User: The target is a bacterial HicB-like antitoxin of toxin-antitoxin system domain-containing protein.

Target sequence: MPSSYSYSVILEPQEGGGFTVLVPALPEVVTEGDTEQEALANAEEAIRAVLAYRRDQGRAPPSDAHPEIRYVTVAA

Starting nanobody, numbered sequentially along the chain: QLQLVESGGGLVQAGGSMRLSCAASGSISNIFMGWHRQAPGKQRELVAAISGFITLYDDSVKGRFTISRDNTKNTVYLQMNSLKVEDTAVYYCARLDLEEDEEWYWGQGTQVTVSS

The predicted pose of the binder on its target:
């Protein structure tokens, strides 16, 4: 098993400041923070907690989802 | 070693509510506390967890269950509303200290039975 795992995350700015963090490969993880740094730190802790839970079930950490961002334009 | 004692389980009709409590023998301020459940014939699954400013919920319980804690009483709570038959399980209070060993530990469990 590798010594570490990296997961793509999506930062969604919140109205009023701060960020929500989503982790496509680990949909259980939805965290937030008042700054990007705090939101990412919270996501790391949440990811570690979920991976520990999955390990207890005999589940390996998933591969990253490698999400891609695209734009679709629609008429107003 | 931190001991966990669950209470509040029992029988409830579908659509009803129930509140679980978990008293810890020591401080819970800096660790994950949560609830896992195991239905007959199924693997134990995480239901909800809380640590400082982090709250986690399984998708199946979002909007129906609320986890909370009182650090001064070393107690964590699970408020369960709009209960469904599929919520029937043994509910375990659980803890994870990421600075120790990254392993979830749980108590003895309390039975929650939701009748139709």
């Amino acid at each position: 098993m590798p010594s570490s795992y990296s997961y793509s995350v999506i930062l969604e700015p919140q109205e009023g400041g701060g960020f929500t963090v989503l982790v496509p490969a680990l949909p259980e993880v939805v965290t937030e923070g008042d700054t990007e740094q705090e939101a990412l730190a919270n996501a790391e802790e949440a990811i570690r907690a979920v991976l520990a839970y999955r390990r207890d079930q005999g589940r390996a950490p998933p591969s990253d989802a490698h999400p891609e961002i695209r734009y679709v334009t629609v008429a107003a | 070693q931190l001991q966990l004692v669950e209470s509040g389980g029992g029988l409830v009709q579908a659509g009803g509510s129930m509140r679980l409590s978990c008293a810890a023998s020591g401080s819970i301020s800096n660790i994950f506390m949560g609830w896992h459940r195991q239905a007959p014939g199924k693997q134990r699954e995480l239901v909800a967890a809380i640590s400082g400013f982090i709250t986690l919920y399984d998708d199946s319980v979002k909007g129906r269950f609320t986890i909370s804690r009182d650090n001064t009483k070393n107690t964590v709570y699970l408020q369960m509303n709009s209960l469904k038959v599929e919520d029937t399980a043994v509910y375990y209070c659980a803890r994870l200290d990421l600075e120790e060993d990254e392993e979830w530990y749980w108590g003895q469990g309390t039975q929650v039975t939701v009748s139709s």

Reply: All structures and binding effects here are predictions from evaluating modelled interfaces, not measurements.

User: What does Phe53→Val in the nanobody's CDR2 do?

Reply: The modelled interface deteriorates. Phe53 only grazes the target's Asn42, yet the valine variant cannot be placed reliably on the target. So faint a contact does not explain the result.

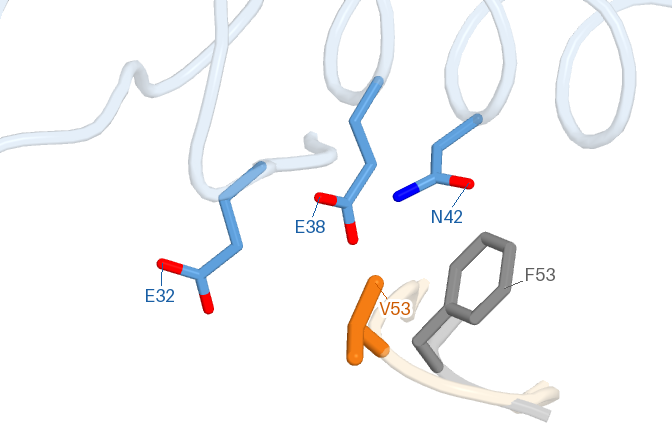
Phe53→Val near target Glu32, Glu38 and Asn42, with the old side chain gray, the new one orange and target residues blue. Each close-up shows one of several predicted models, with close polar atoms joined by dashes; the text counts only contacts that most of the models share.

User: And Leu98→Met in CDR3?

Reply: Here too the modelled interface deteriorates. Leu98 rests against target Glu45 and Arg48, and its backbone hydrogen-bonds to that arginine. Methionine yields no dependable pose, perhaps because its flexible chain fits less snugly than branched leucine.

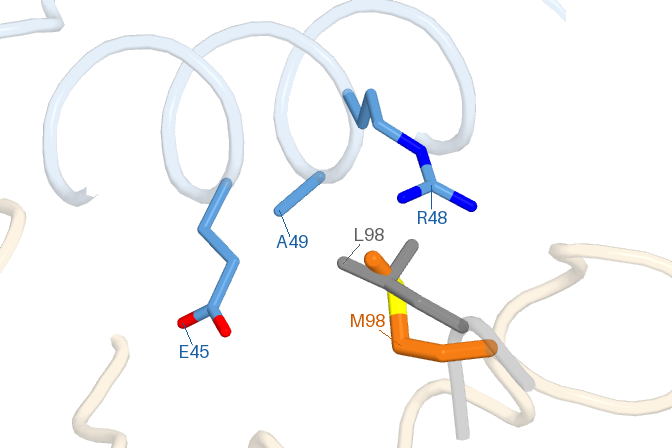
Leu98→Met beside target Glu45, Arg48 and Ala49.

User: What about Ile54→Phe with Leu56→Tyr in CDR2?

Reply: The modelled interface deteriorates, so the starting design remains the current lead. Ile54 nestles among target Thr31, Asn42, Glu45 and Ala46, while Leu56 brushes target Glu28, Ala46, Ala49 and Val50. The variant's placement is uncertain. The rings may be too bulky, though neither mutation can be blamed alone.

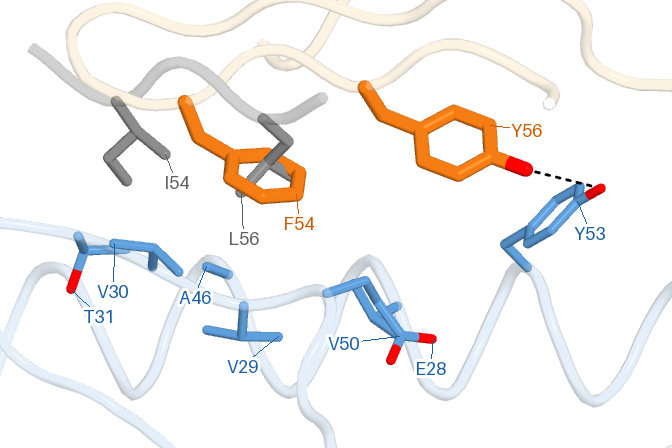
Ile54→Phe and Leu56→Tyr with target Glu28 to Thr31, Ala46, Val50 and Tyr53.

User: How does Phe53→Asn with Ile54→Gln fare?

Reply: The modelled interface improves greatly, and this variant becomes the current lead. Asn53 makes no consistent target contact. Gln54 exchanges isoleucine's broader packing for contact with target Asn42 and a hydrogen bond to its backbone, and the binder's framework Gln43 gains packing against target Gln57. The new bond may help, as may removing a greasy ring that had little to touch, but their effects are not separated.

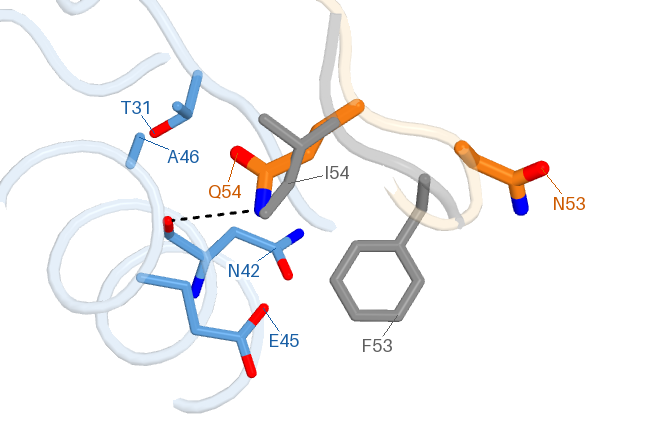
Phe53→Asn and Ile54→Gln near target Thr31, Asn42, Glu45 and Ala46.

User: From there, what does Asn53→Val do?

Reply: It makes the modelled interface deteriorate sharply. Asn53 has no steady contact to lose, yet valine leaves no convincing pose. Since valine also loses to phenylalanine here, its β-branched shape may disturb the CDR2 loop.

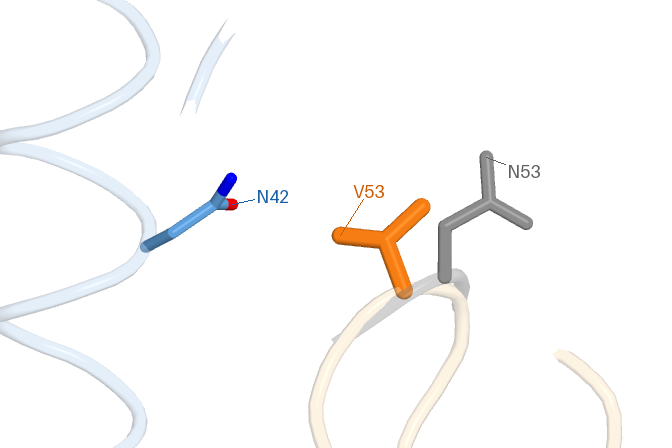
Asn53→Val beside target Asn42.

User: What happens with Glu102→Pro and Glu103→Arg in CDR3?

Reply: The modelled interface deteriorates badly. Glu102 forms a salt bridge with target Arg48, and Glu103 another with target Arg55. Both vanish: Pro102 keeps only a backbone hydrogen bond to Arg55, and Arg103 brings a positive charge near that same arginine. Elsewhere, binder Ser51 gains a hydrogen bond to target Glu45, while binder Arg44 loses one to target Gln57. Lost charge pairing is a likely cause.

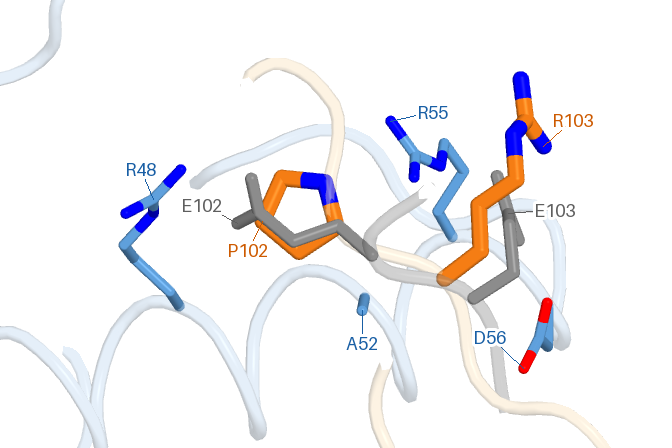
Glu102→Pro and Glu103→Arg with target Arg48, Ala52, Arg55 and Asp56.

User: And Thr55→Phe in CDR2?

Reply: The modelled interface improves, and Phe55 joins the current lead. Threonine hardly reaches Val30 on a target strand, whereas phenylalanine lies against it, with a hydrogen bond between their backbones. Binder Phe32, Leu46 and Leu56 gain packing against target Ala46, Glu28 and Val29, respectively, although hydrogen bonds from binder Arg44 to target Gln57 and binder Gln54 to target Asn42 disappear. The ring plausibly helps seat CDR2 along the strand by covering the hydrophobic valine.

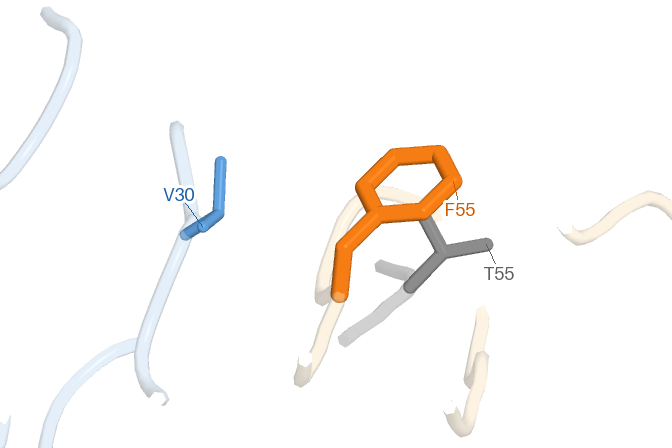
Thr55→Phe beside target Val30.

User: What comes of Glu103→Asp with Trp104→Tyr?

Reply: The modelled interface deteriorates markedly. In the current lead, Glu103 pairs with target Arg55, while Trp104 lies over target Ala52 and Tyr53 and hydrogen-bonds to the backbone of target Ala49. The variant has no trustworthy pose. Both replacements keep the general chemistry but are smaller, so reach and shape may matter at either position.

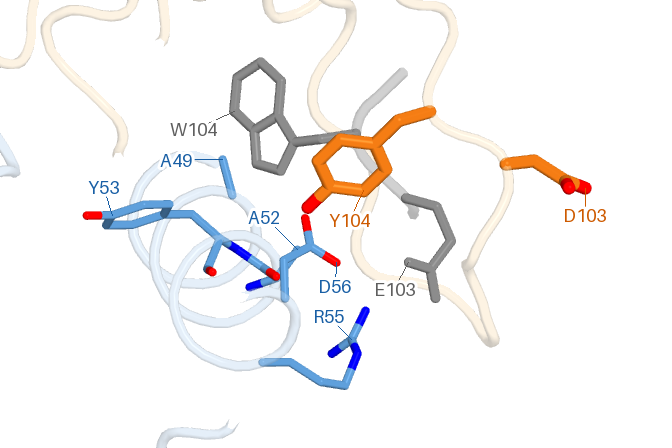
Glu103→Asp and Trp104→Tyr laid onto the earlier design's pose, with target Ala49, Ala52, Tyr53, Arg55 and Asp56.

User: How about Leu96→Phe with Glu102→Arg, both in CDR3?

Reply: Again the modelled interface deteriorates sharply. Phe96 extends leucine's contact with target Ala49 to Arg48 and Ala52, but Arg102 replaces the salt bridge to target Arg48 with a like charge. Binder Phe32 also loses contact with target Glu45, and binder Trp106 with target Asp56. Repulsion may outweigh the added packing, or the ring itself may crowd the site.

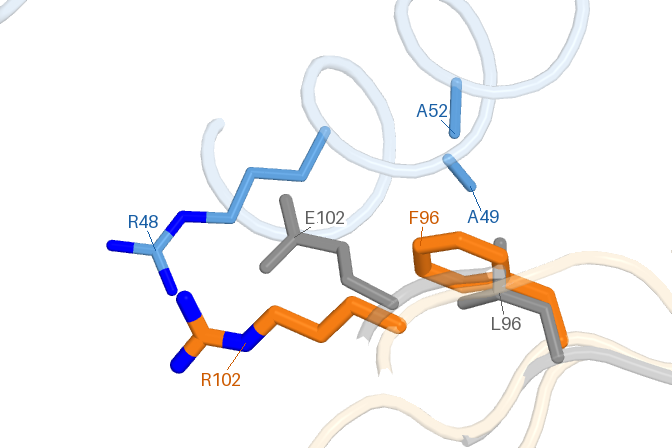
Leu96→Phe and Glu102→Arg near target Arg48, Ala49 and Ala52.

User: What does Gln54→Leu do?

Reply: The modelled interface deteriorates by a wide margin. In the current lead, Gln54 touches target Asn42 and hydrogen-bonds to target Glu45. With leucine, no reliable pose emerges. Its side chain cannot make that bond and may have the wrong shape to compensate through packing.

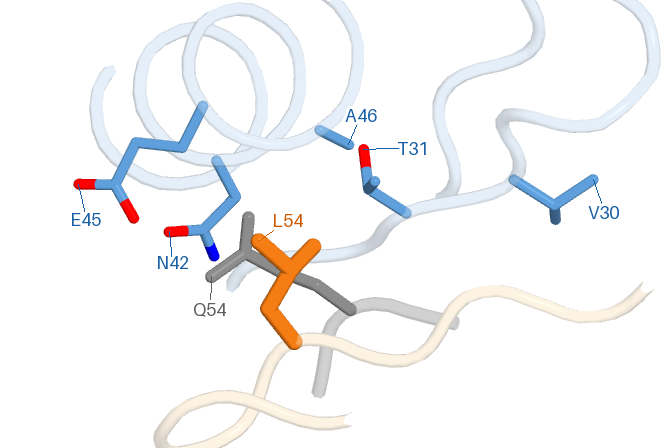
Gln54→Leu among target Val30, Thr31, Asn42, Glu45 and Ala46.

User: And Leu56→Ile together with Leu96→Ile?

Reply: With this pair, the modelled interface deteriorates. Leu56 contacts target Val29, Ala46 and Val50, whereas Ile56 meets target Glu28 and Val50. Ile96 still touches target Ala49. Among other shifts, binder Arg44 regains its bond to target Gln57, but binder Phe55 loses its packing against target Val30. Looser hydrophobic contact around CDR2 could be responsible, though neither mutation is tested alone.

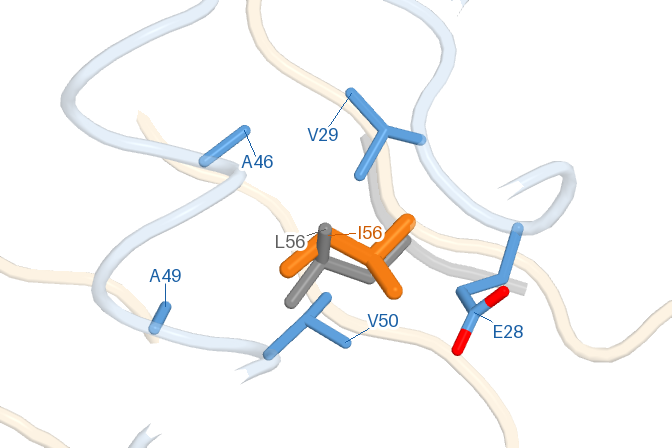
Leu56→Ile with target Glu28, Val29, Ala46, Ala49 and Val50.

User: What about Leu96→His with Glu103→Arg?

Reply: The modelled interface deteriorates severely. His96 keeps the contact with target Ala49, but Arg103 gives up the salt bridge to target Arg55 and only skims target Asp56. Binder Glu102 stops packing against target Arg48, while binder Trp104 gains packing against target Ala49. The charge reversal, the more polar residue at position 96, or both could be costly.

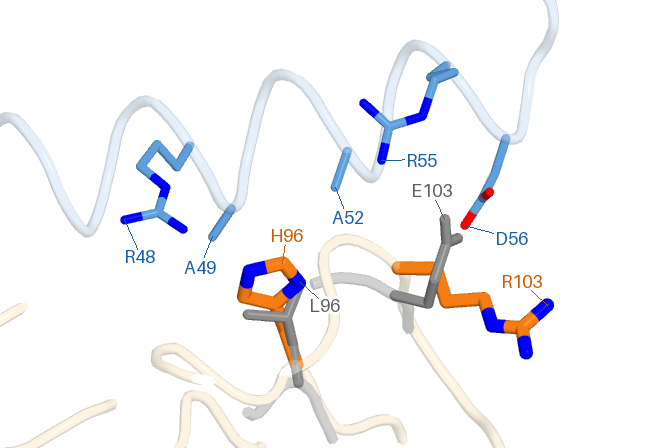
Leu96→His and Glu103→Arg near target Arg48, Ala49, Ala52, Arg55 and Asp56.

User: How does Leu98→Tyr with Glu102→Asp turn out?

Reply: The modelled interface deteriorates greatly. Leu98 and Glu102 both lean on target Arg48, with the glutamate supplying a salt bridge, and the variant cannot be positioned with confidence. A bulkier ring and a shorter acid may fit poorly around that arginine.

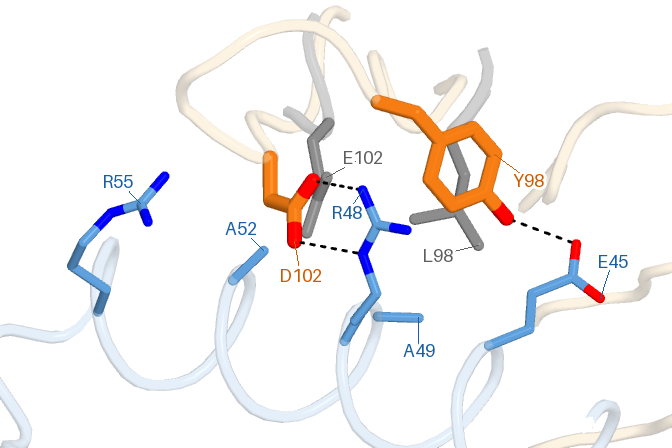
Leu98→Tyr and Glu102→Asp with target Glu45, Arg48, Ala49, Ala52 and Arg55.

User: And Gln54→Tyr?

Reply: Tyrosine makes the modelled interface deteriorate steeply. Glutamine's contacts with target Asn42 and Glu45 give way to an uncertain pose. Tyrosine can also form hydrogen bonds, so its size and rigidity are the likelier problem.

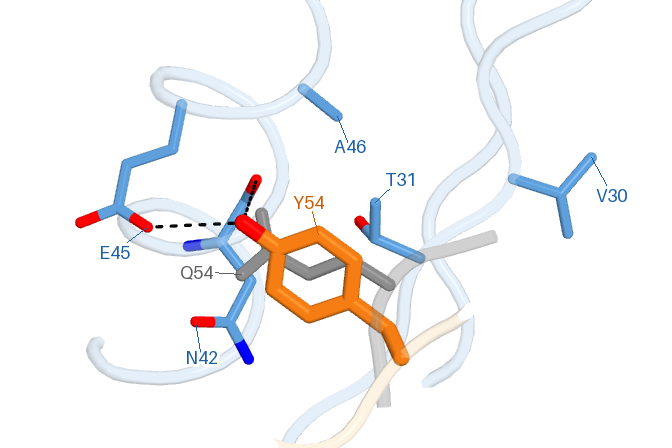
Gln54→Tyr among target Val30, Thr31, Asn42, Glu45 and Ala46.

User: What happens with Ser51→Lys and Gln54→Ile in CDR2?

Reply: The modelled interface improves, and both mutations enter the current lead. Ser51 has no stable target contact, whereas the long, positive Lys51 forms a salt bridge with target Glu45. Ile54, the starting residue, gives up glutamine's hydrogen bond but packs against target Asn42, Glu45 and Ala46, and binder Phe32 loses contact with that alanine. Lysine may take over the polar role while isoleucine fills the space, but the credit belongs to the pair.

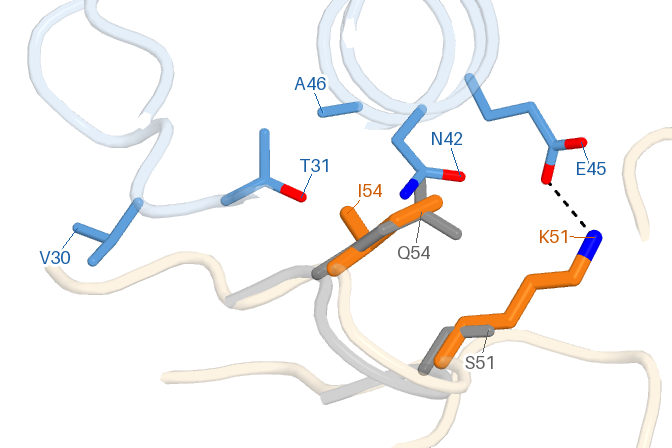
Ser51→Lys and Gln54→Ile with target Val30, Thr31, Asn42, Glu45 and Ala46.

User: What does Trp104→Val do?

Reply: The modelled interface deteriorates heavily. Valine keeps neither tryptophan's hydrogen bond to the backbone of target Ala49 nor its packing over target Ala52 and Tyr53, presumably because it is small and has no side-chain donor. Binder Gln43 also lets go of target Gln57, and binder Phe32 of target Glu45. New CDR2 contacts with target Thr31 and Glu32 do not make up the difference.

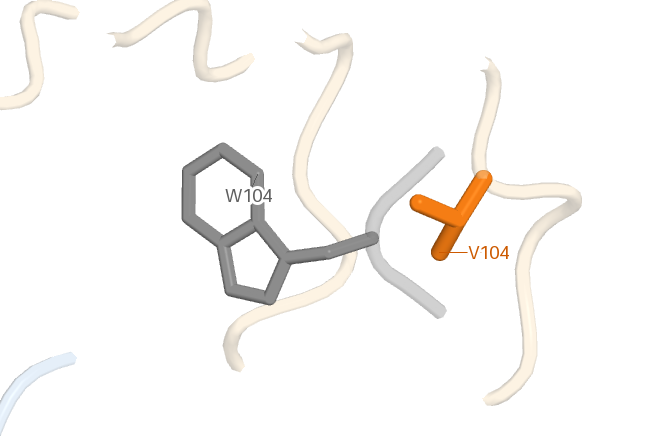
Trp104→Val, with the old binder laid onto the new pose.

User: Which design is best overall, and what does this target want from a binder?

Reply: The best carries Ser51→Lys, Phe53→Asn and Thr55→Phe. Its modelled interface is confidently predicted and improves greatly on the start.

Final sequence: QLQLVESGGGLVQAGGSMRLSCAASGSISNIFMGWHRQAPGKQRELVAAIKGNIFLYDDSVKGRFTISRDNTKNTVYLQMNSLKVEDTAVYYCARLDLEEDEEWYWGQGTQVTVSS

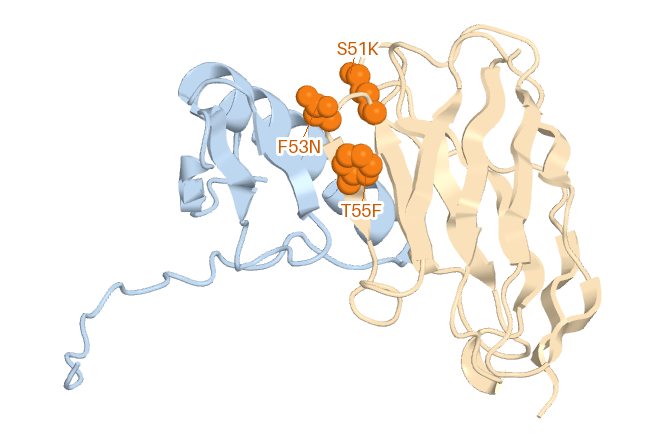
The whole final complex, with the target pale blue, the binder pale orange and side chains that differ from the start as orange spheres.

Along the target's strand, the predictions favor backbone hydrogen bonds supported by hydrophobic packing. Binder Phe55 and Tyr57 bond to the backbones of target Val30 and Glu28 and both cover that valine, while binder Leu56 spans target Val29, Ala46 and Val50. Nearby they favor the small, polar Asn53, whose backbone now bonds to target Thr31, and a positive Lys51 facing target Glu45 alongside a compact Ile54.

Along the target's helix, they favor the large indole of binder Trp104, leucines at binder positions 96 and 98, and glutamates at 102 and 103. Glu102 pairs with target Arg48, though Glu103's salt bridge is absent from the final model. Binder Phe32 and framework Gln43, Arg44, Leu46 and Trp106 add contacts along this helix, but no variant tests them.

The predictions disfavor valine at binder position 53 or 104, leucine or tyrosine at 54, and methionine at 98. On the less direct evidence of paired mutations, they also disfavor replacing Leu56 or Leu96, shortening the glutamates at 102 and 103, or putting arginine there, opposite the target's own arginines.